# Fitting a minibinder to a MerR family regulator

The site on this MerR family transcriptional regulator from Cyanophyceae posed a problem of mixed chemistry. Its leucines and isoleucines lay among glutamines, serine and histidine, so a binder had to cover nonpolar surface without depriving polar groups of hydrogen bonds. All structures and outcomes here were computed predictions, and no binding was measured.

Target sequence: MPKLLQIGELAKQAGLSIRTLRYYDEIGLLMPSHRTEAEYRLYSEADIARLQQILSLPQLGFALKEIRQCLENPDFSLGNVINLHLARLQEQMAV

Starting design: SDSRLYRDLRALNEFVDAAAGNPEYVRKGVFIFRFLVGLAMVQPTSDDEKRMIRRILRKLERIAEPDLAPVLRQVRRHVDGL

Predicted structure:
């Protein structure tokens, strides 16, 4: 059974405010895939997965504007980020 | 097969091994991992990719600082659904 969350449930799970999730919807960064008959937002597993990506990139130094760009770019990959940090770590170990 | 996700997971696995004992680098590994799990949730994911994901998760759970435990618990829920 696919899991659909209302905005309050998703906010609680993700440690975000409802206002933040509304803002993501308003700017098109994370739009709910479904709505109830009463027009309440419903978030699918794919929406939850995208939210995981959105929340991770700021912790790696990406600004919100960059996050949209990264997620919309089919060539975007964290491989370059991983390799950059690995190289820096290996440099520290060689010293 | 040799997917981009699998290559990134292998690189992350190597990164996590090298990062052990360095909290700032382990922290980066946790957030890279959360991003990659998000990708795994929305595309076909091979048995090799799932095994690597679970391996990396177990490593991170052992070495990450306590303030990252809530993040890893959330990520584990998603990993368990793969």
């Amino acid at each position: 059974m696919p899991k659909l969350l209302q905005i309050g449930e998703l906010a609680k799970q993700a440690g975000l405010s409802i206002r933040t999730l509304r803002y993501y919807d308003e700017i098109g960064l994370l739009m709910p895939s479904h709505r109830t008959e009463a027009e309440y937002r419903l978030y699918s597993e794919a929406d939850i997965a995208r939210l995981q990506q959105i929340l991770s990139l700021p912790q790696l130094g990406f600004a919100l504007k960059e996050i949209r760009q990264c997620l919309e770019n089919p060539d975007f990959s964290l491989g370059n980020v991983i390799n950059l940090h690995l190289a820096r770590l290996q440099e520290q170990m060689a010293v | 097969s040799d997917s981009r996700l699998y290559r990134d997971l292998r690189a992350l696995n190597e990164f996590v091994d090298a990062a052990a004992g360095n909290p700032e680098y382990v922290r980066k590994g946790v957030f890279i991992f959360r991003f990659l799990v998000g990708l795994a949730m929305v595309q076909p994911t091979s048995d090799d990719e799932k095994r690597m994901i679970r391996r990396i998760l177990r490593k991170l759970e052992r070495i990450a600082e306590p303030d990252l435990a809530p993040v890893l618990r959330q990520v584990r829920r998603h990993v368990d659904g793969l």

The 82-residue minibinder met the target mainly through helices 1 and 2, with further contacts from helix 4. Each candidate was made by changing binder residues in the best design so far.

## 1. L39E

The L39E change in helix 2 ranked far lower than the starting design. Leucine had rested against target Q53, whereas with glutamate the binder could not be placed reliably. A carboxylate is costly to remove from water, which may explain why it suited this position poorly. The change was discarded.

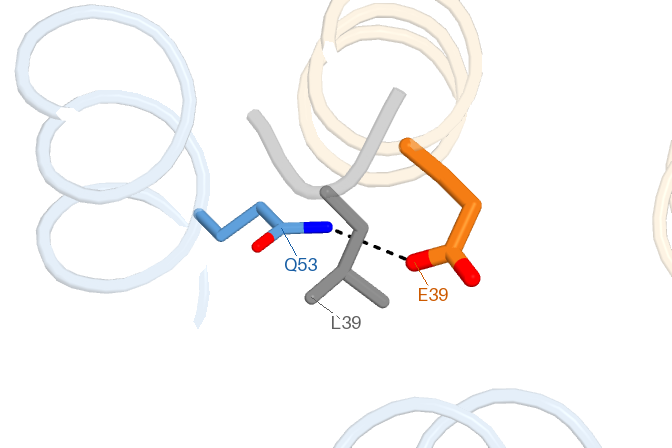
L39E beside target Q53, with the old side chain in gray, the new one in orange and the target residue in blue. These views use one predicted model apiece and draw its polar contacts as dashes; only those that persist from model to model count as bonds in the text.

## 2. A18L + I32W

Computed binding went down sharply with A18L + I32W, and neither change was kept. In helix 1, A18 had only grazed target L86, L89 and M93, while I32 in helix 2 had packed against target L60, L78 and I82. No convincing complex emerged for the candidate. Both replacements added bulk, so crowding was plausible, but neither could be blamed individually.

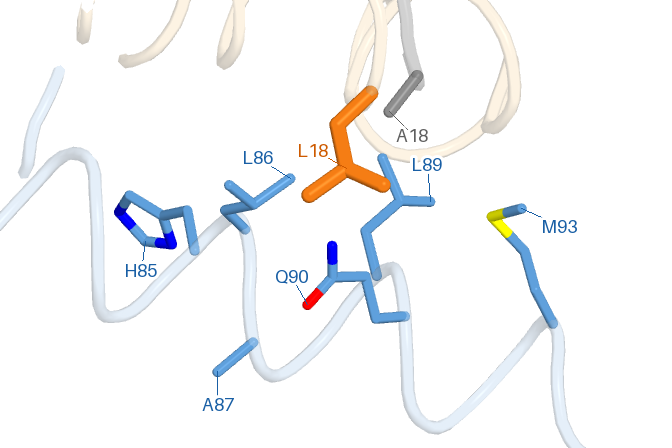
A18L laid onto the earlier design's pose, near target L86, L89 and M93.

## 3. L39T

L39T produced a large predicted gain and became the best design so far. Where leucine had simply leaned on target Q53, threonine formed a hydrogen bond to it. The backbone of binder F35 also bonded to that glutamine, binder H78 bonded to target Q52, and binder F31 packed against target S56. A small, neutral side chain with a hydroxyl apparently suited the glutamine better than either nonpolar leucine or charged glutamate.

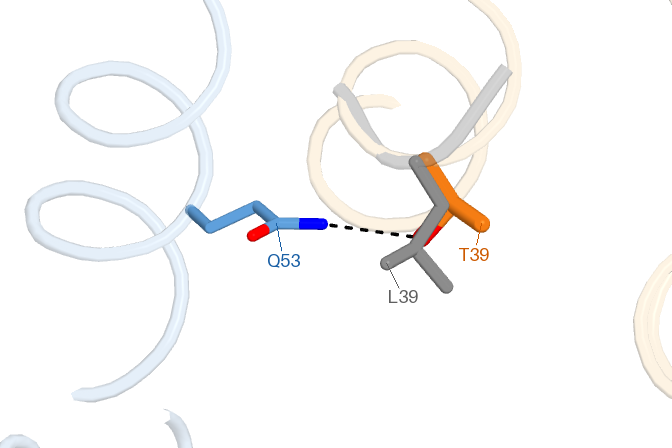
L39T next to target Q53.

## 4. R4E

R4E was far inferior by the score to the best design so far, and arginine stayed. From helix 1, R4 had hydrogen-bonded to the backbone of target P74, D75 and F76. Glutamate merely brushed target S77 and N80, and other contacts rearranged. A carboxylate cannot donate hydrogen bonds to backbone carbonyls as arginine can, and it may also have been repelled by target D75.

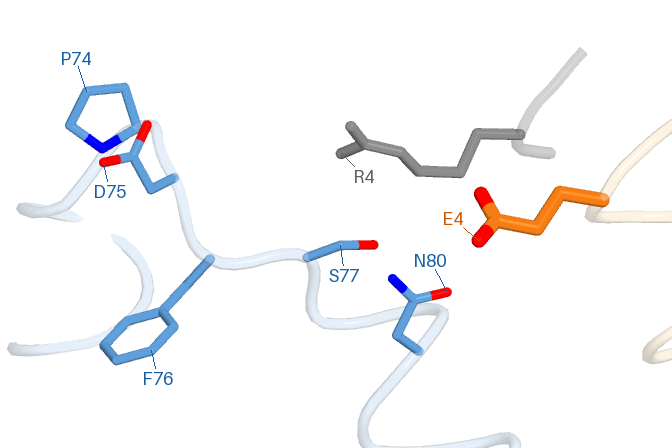
R4E with target P74, D75, F76, S77 and N80.

## 5. F35W

Enlarging a helix 2 ring through F35W was expected to reduce affinity greatly, so phenylalanine was retained. Both rings contacted target Q53, L57, L71, F76 and L78. With tryptophan, however, the backbone hydrogen bond to target Q53 disappeared, and binder F31 left target L60 while gaining a backbone bond to target S56. The larger ring probably disturbed the seating of the helix over this mostly hydrophobic pocket.

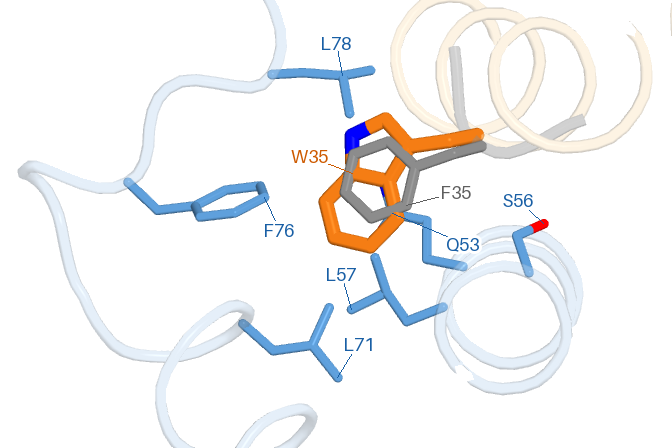
F35W among target Q53, S56, L57, L71, F76 and L78.

## 6. S3T

Computed binding was essentially unchanged by S3T. Neither serine nor threonine at this loop position kept a lasting contact with the target, so the added methyl group presumably had little to act on. Serine was retained.

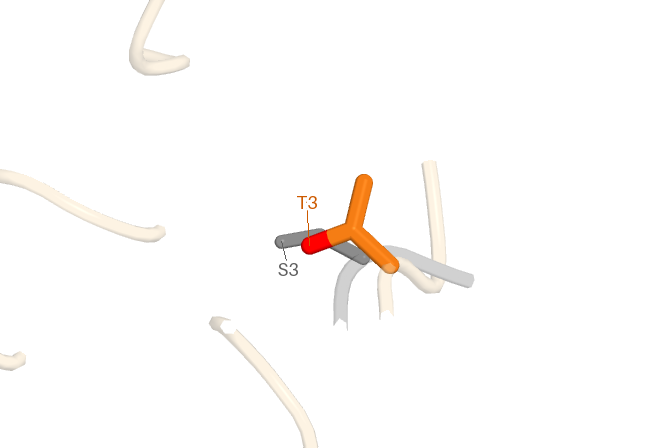
S3T, with no target residue near enough to be drawn.

## 7. Y25L

The Y25L candidate ranked far lower and was set aside. In helix 2, Y25 had lain against target L89 and Q92 and hydrogen-bonded to the latter. With leucine, the binder's placement became uncertain. Tyrosine offers both a broad ring and a hydroxyl, and a shorter, purely nonpolar residue probably could not serve this mixed patch.

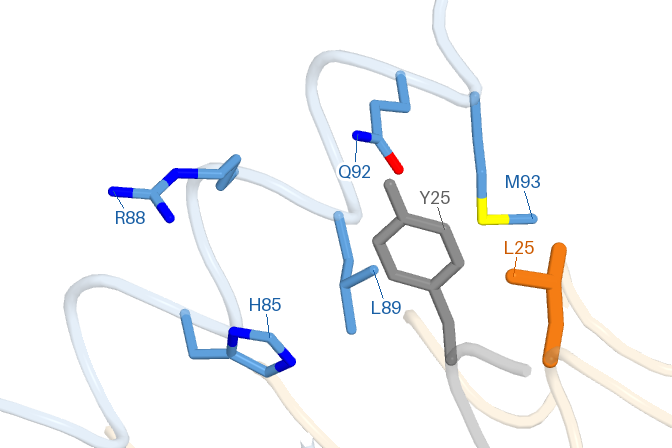
Y25L near target H85, R88, L89, Q92 and M93.

## 8. R4N + R34E

A large predicted loss followed R4N + R34E, and both arginines were kept. R4 had held the target backbone from P74 to F76, while R34 in helix 2 had hydrogen-bonded to target S56 and the backbone of target L55. The candidate had no dependable binding arrangement. Losing two long, positively charged donors was a likely cause, although their shares could not be separated.

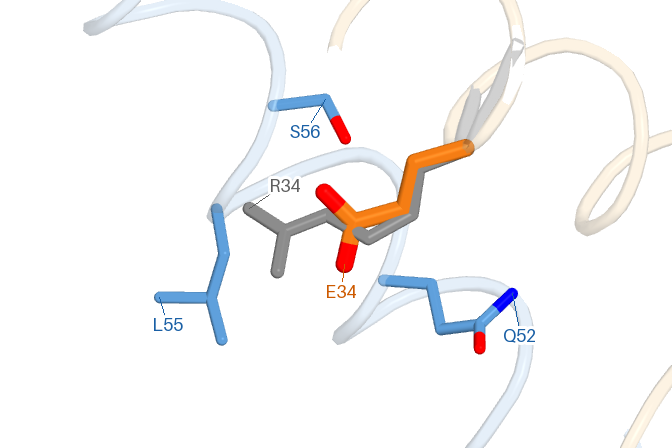
R34E laid onto the earlier design's pose, beside target Q52, L55 and S56.

## 9. K28N

K28N, in helix 2, was inferior by the score and was dropped. Lysine had packed against target H85. Asparagine instead touched target L60 and L89, and binder F15 also reached target L89. These contacts did not readily explain the loss, though a short polar amide may have been a poor neighbor for leucines.

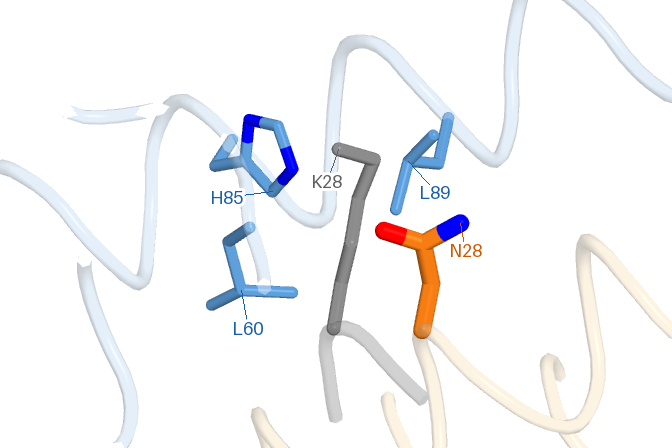
K28N with target L60, H85 and L89.

## 10. D8L + M41Y

Together, D8L + M41Y were expected to reduce affinity severely, and neither was carried forward. D8 in helix 1 had hydrogen-bonded to target S77, and M41 in helix 2 had covered target A49. The altered binder could not be positioned with confidence. Leucine's inability to make that bond, the bulk of a rigid tyrosine ring, or both could have been responsible.

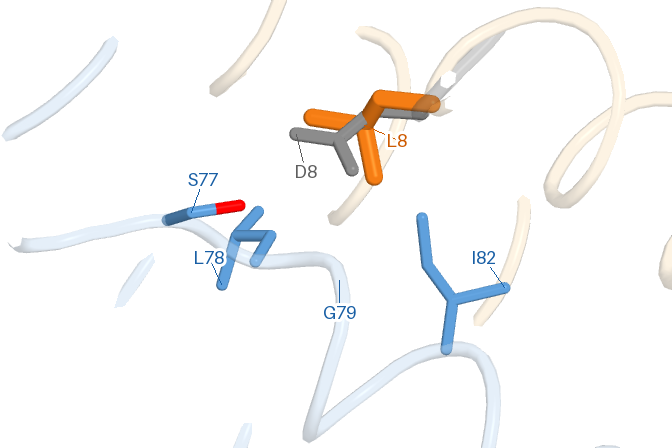
D8L laid onto the earlier design's pose, near target S77, L78, G79 and I82.

## 11. R27L

With R27L, computed binding went down, so arginine remained. This helix 2 residue had formed a hydrogen bond to target Q59, which leucine scarcely reached. The position seemed to favor a long polar side chain able to engage the glutamine amide.

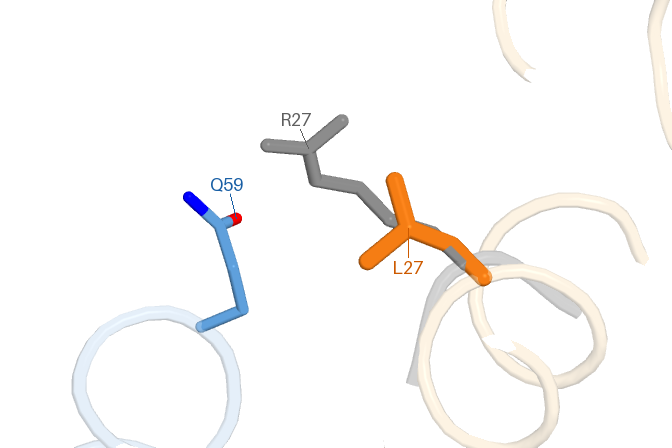
R27L beside target Q59.

## 12. R34Q

R34Q ranked lower and was not adopted. Arginine had packed against target Q52 and L55, bonding to the L55 backbone and to target S56. Glutamine bonded to target Q52 and touched target S56, but lost both original hydrogen bonds. Polarity alone appeared insufficient to replace arginine's reach or charge.

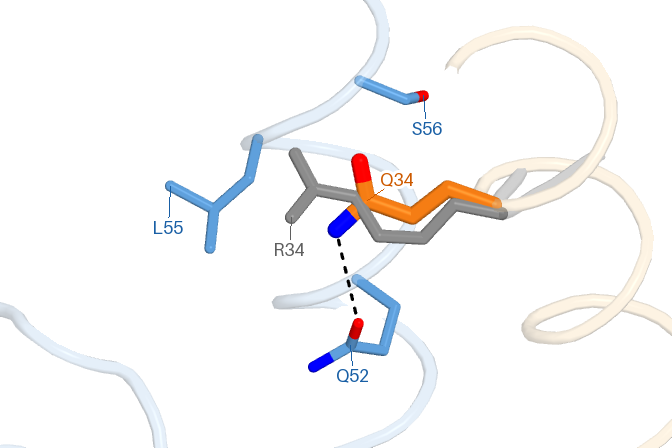
R34Q with target Q52, L55 and S56.

## 13. F15T + K28T

The F15T + K28T candidate was far inferior by the score and was rejected. In helix 1, T15 kept phenylalanine's contacts with target H85 and L86 and added target L89, while T28 still met target H85. Further contacts appeared elsewhere, so the pattern did not explain the loss. The smaller side chains may have buried less surface despite touching the same partners.

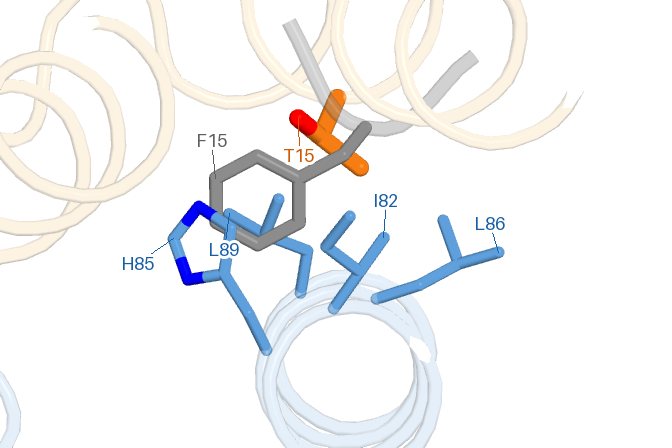
F15T near target I82, H85, L86 and L89.

## 14. V42F

V42F brought a large predicted loss, and valine was retained in helix 2. Valine had touched target A46, whereas phenylalanine also spread over target A49, R50 and Q53. Meanwhile, binder R34 lost its packing against target L55, and binder Q74 lost its bond to the backbone of target Q13. The ring seemed to win local contact at the expense of the wider fit.

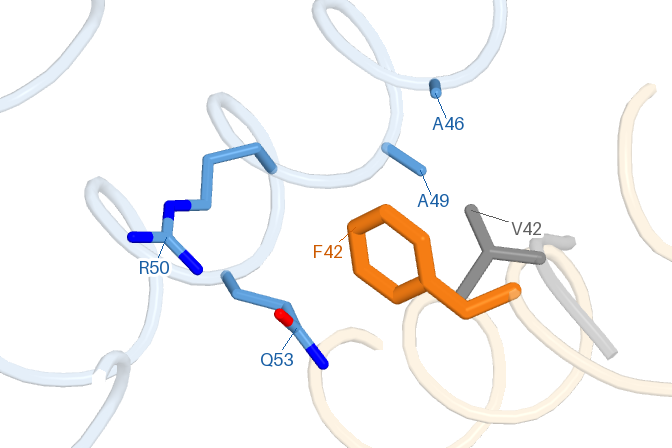
V42F against target A46, A49, R50 and Q53.

## 15. G38A

G38A was expected to enhance affinity and joined L39T in the best design so far. Glycine in helix 2 had hardly reached target A49, Q52 and Q53, but alanine packed against target A49 and Q53. Binder F35 replaced F31 against target S56, and binder H78 lost its bond to target Q52. The methyl group probably filled a small gap, and alanine's preference for helices may also have helped.

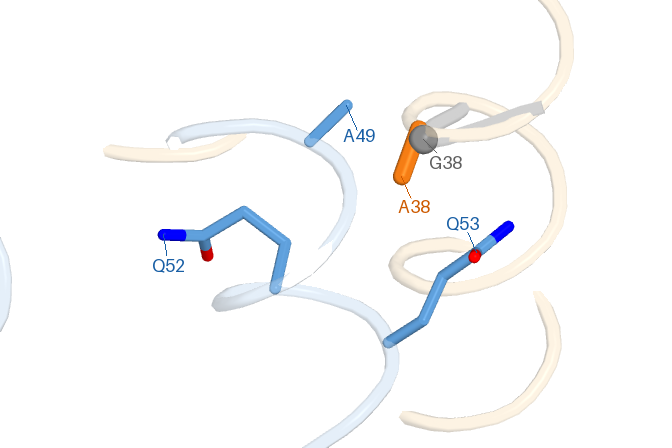
G38A beside target A49, Q52 and Q53.

## 16. R4A + D8S

Computed binding fell with R4A + D8S, and the pair was discarded. Alanine made no stable contact where arginine had bonded to the backbone of target P74 and F76. Serine bonded to target N83, whereas aspartate had bonded to target S77. The binder shifted, and its F15 and K28 both left target H85, suggesting that the original pair had helped to position helix 1.

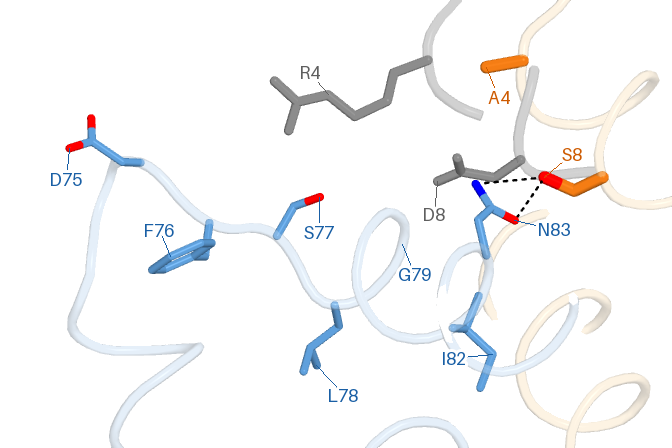
R4A + D8S near target D75, F76, S77 and N83.

## 17. L12A + F31H

L12A + F31H ranked higher, and both changes were kept. Position 12 in helix 1 only grazed target I82 before and after. In helix 2, H31 preserved phenylalanine's contacts with target Q59 and L60 and added target S56. Binder K28 reached target L60 and binder R34 bonded to target Q52, while hydrogen bonds from binder R4 to target P74 and binder R27 to target Q59 disappeared. A polar ring may have suited the neighboring serine and glutamine, but neither change was tested alone.

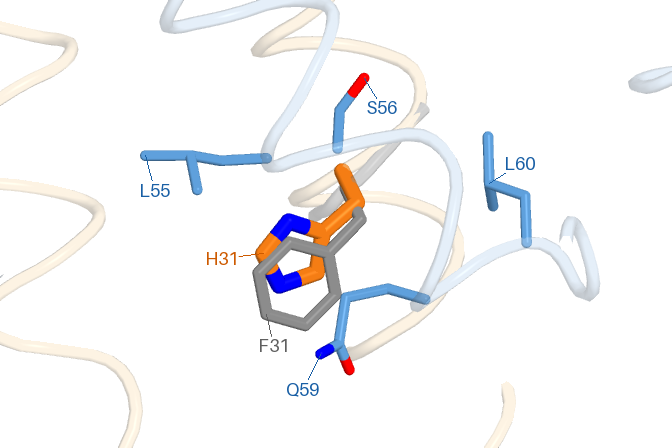
F31H with target L55, S56, Q59 and L60.

## The final design

The best design overall carried L12A + F31H + G38A + L39T. It ranked far higher than the start, and its interface was predicted with confidence.

Final sequence: SDSRLYRDLRAANEFVDAAAGNPEYVRKGVHIFRFLVATAMVQPTSDDEKRMIRRILRKLERIAEPDLAPVLRQVRRHVDGL

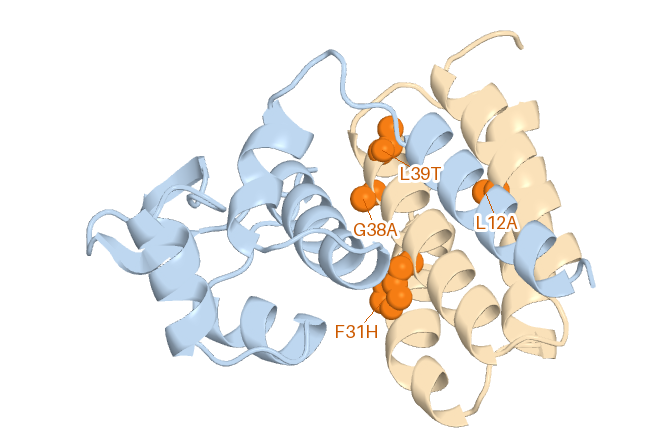
The final complex, with the target in pale blue, the binder in pale orange and side chains differing from the start as orange spheres.

## What this target wanted from a binder

The predictions favored a closely fitted hydrophobic center on binder helix 2, with F35 against target L57, L71, F76 and L78, and I32 against target L60 and I82. Binder aromatics F15 and Y25 extended the interface along the target helix running through I82 and Q92.

Near target A46, A49 and Q53, modest binder side chains were favored: alanine at 38, a neutral hydrogen-bonding threonine at 39 and valine at 42. Long, positively charged residues were preferred at binder positions 4, 27, 28 and 34, although R27 no longer made its hydrogen bond in the final complex. Histidine at 31 was favored in combination with alanine at 12.

The predictions argued against glutamate at binder positions 4 and 39, tryptophan at 35, phenylalanine at 42 and leucine at 25. Touching more target residues did not reliably improve computed binding, which appeared to depend more on matching each side chain's size and polarity to its neighbors.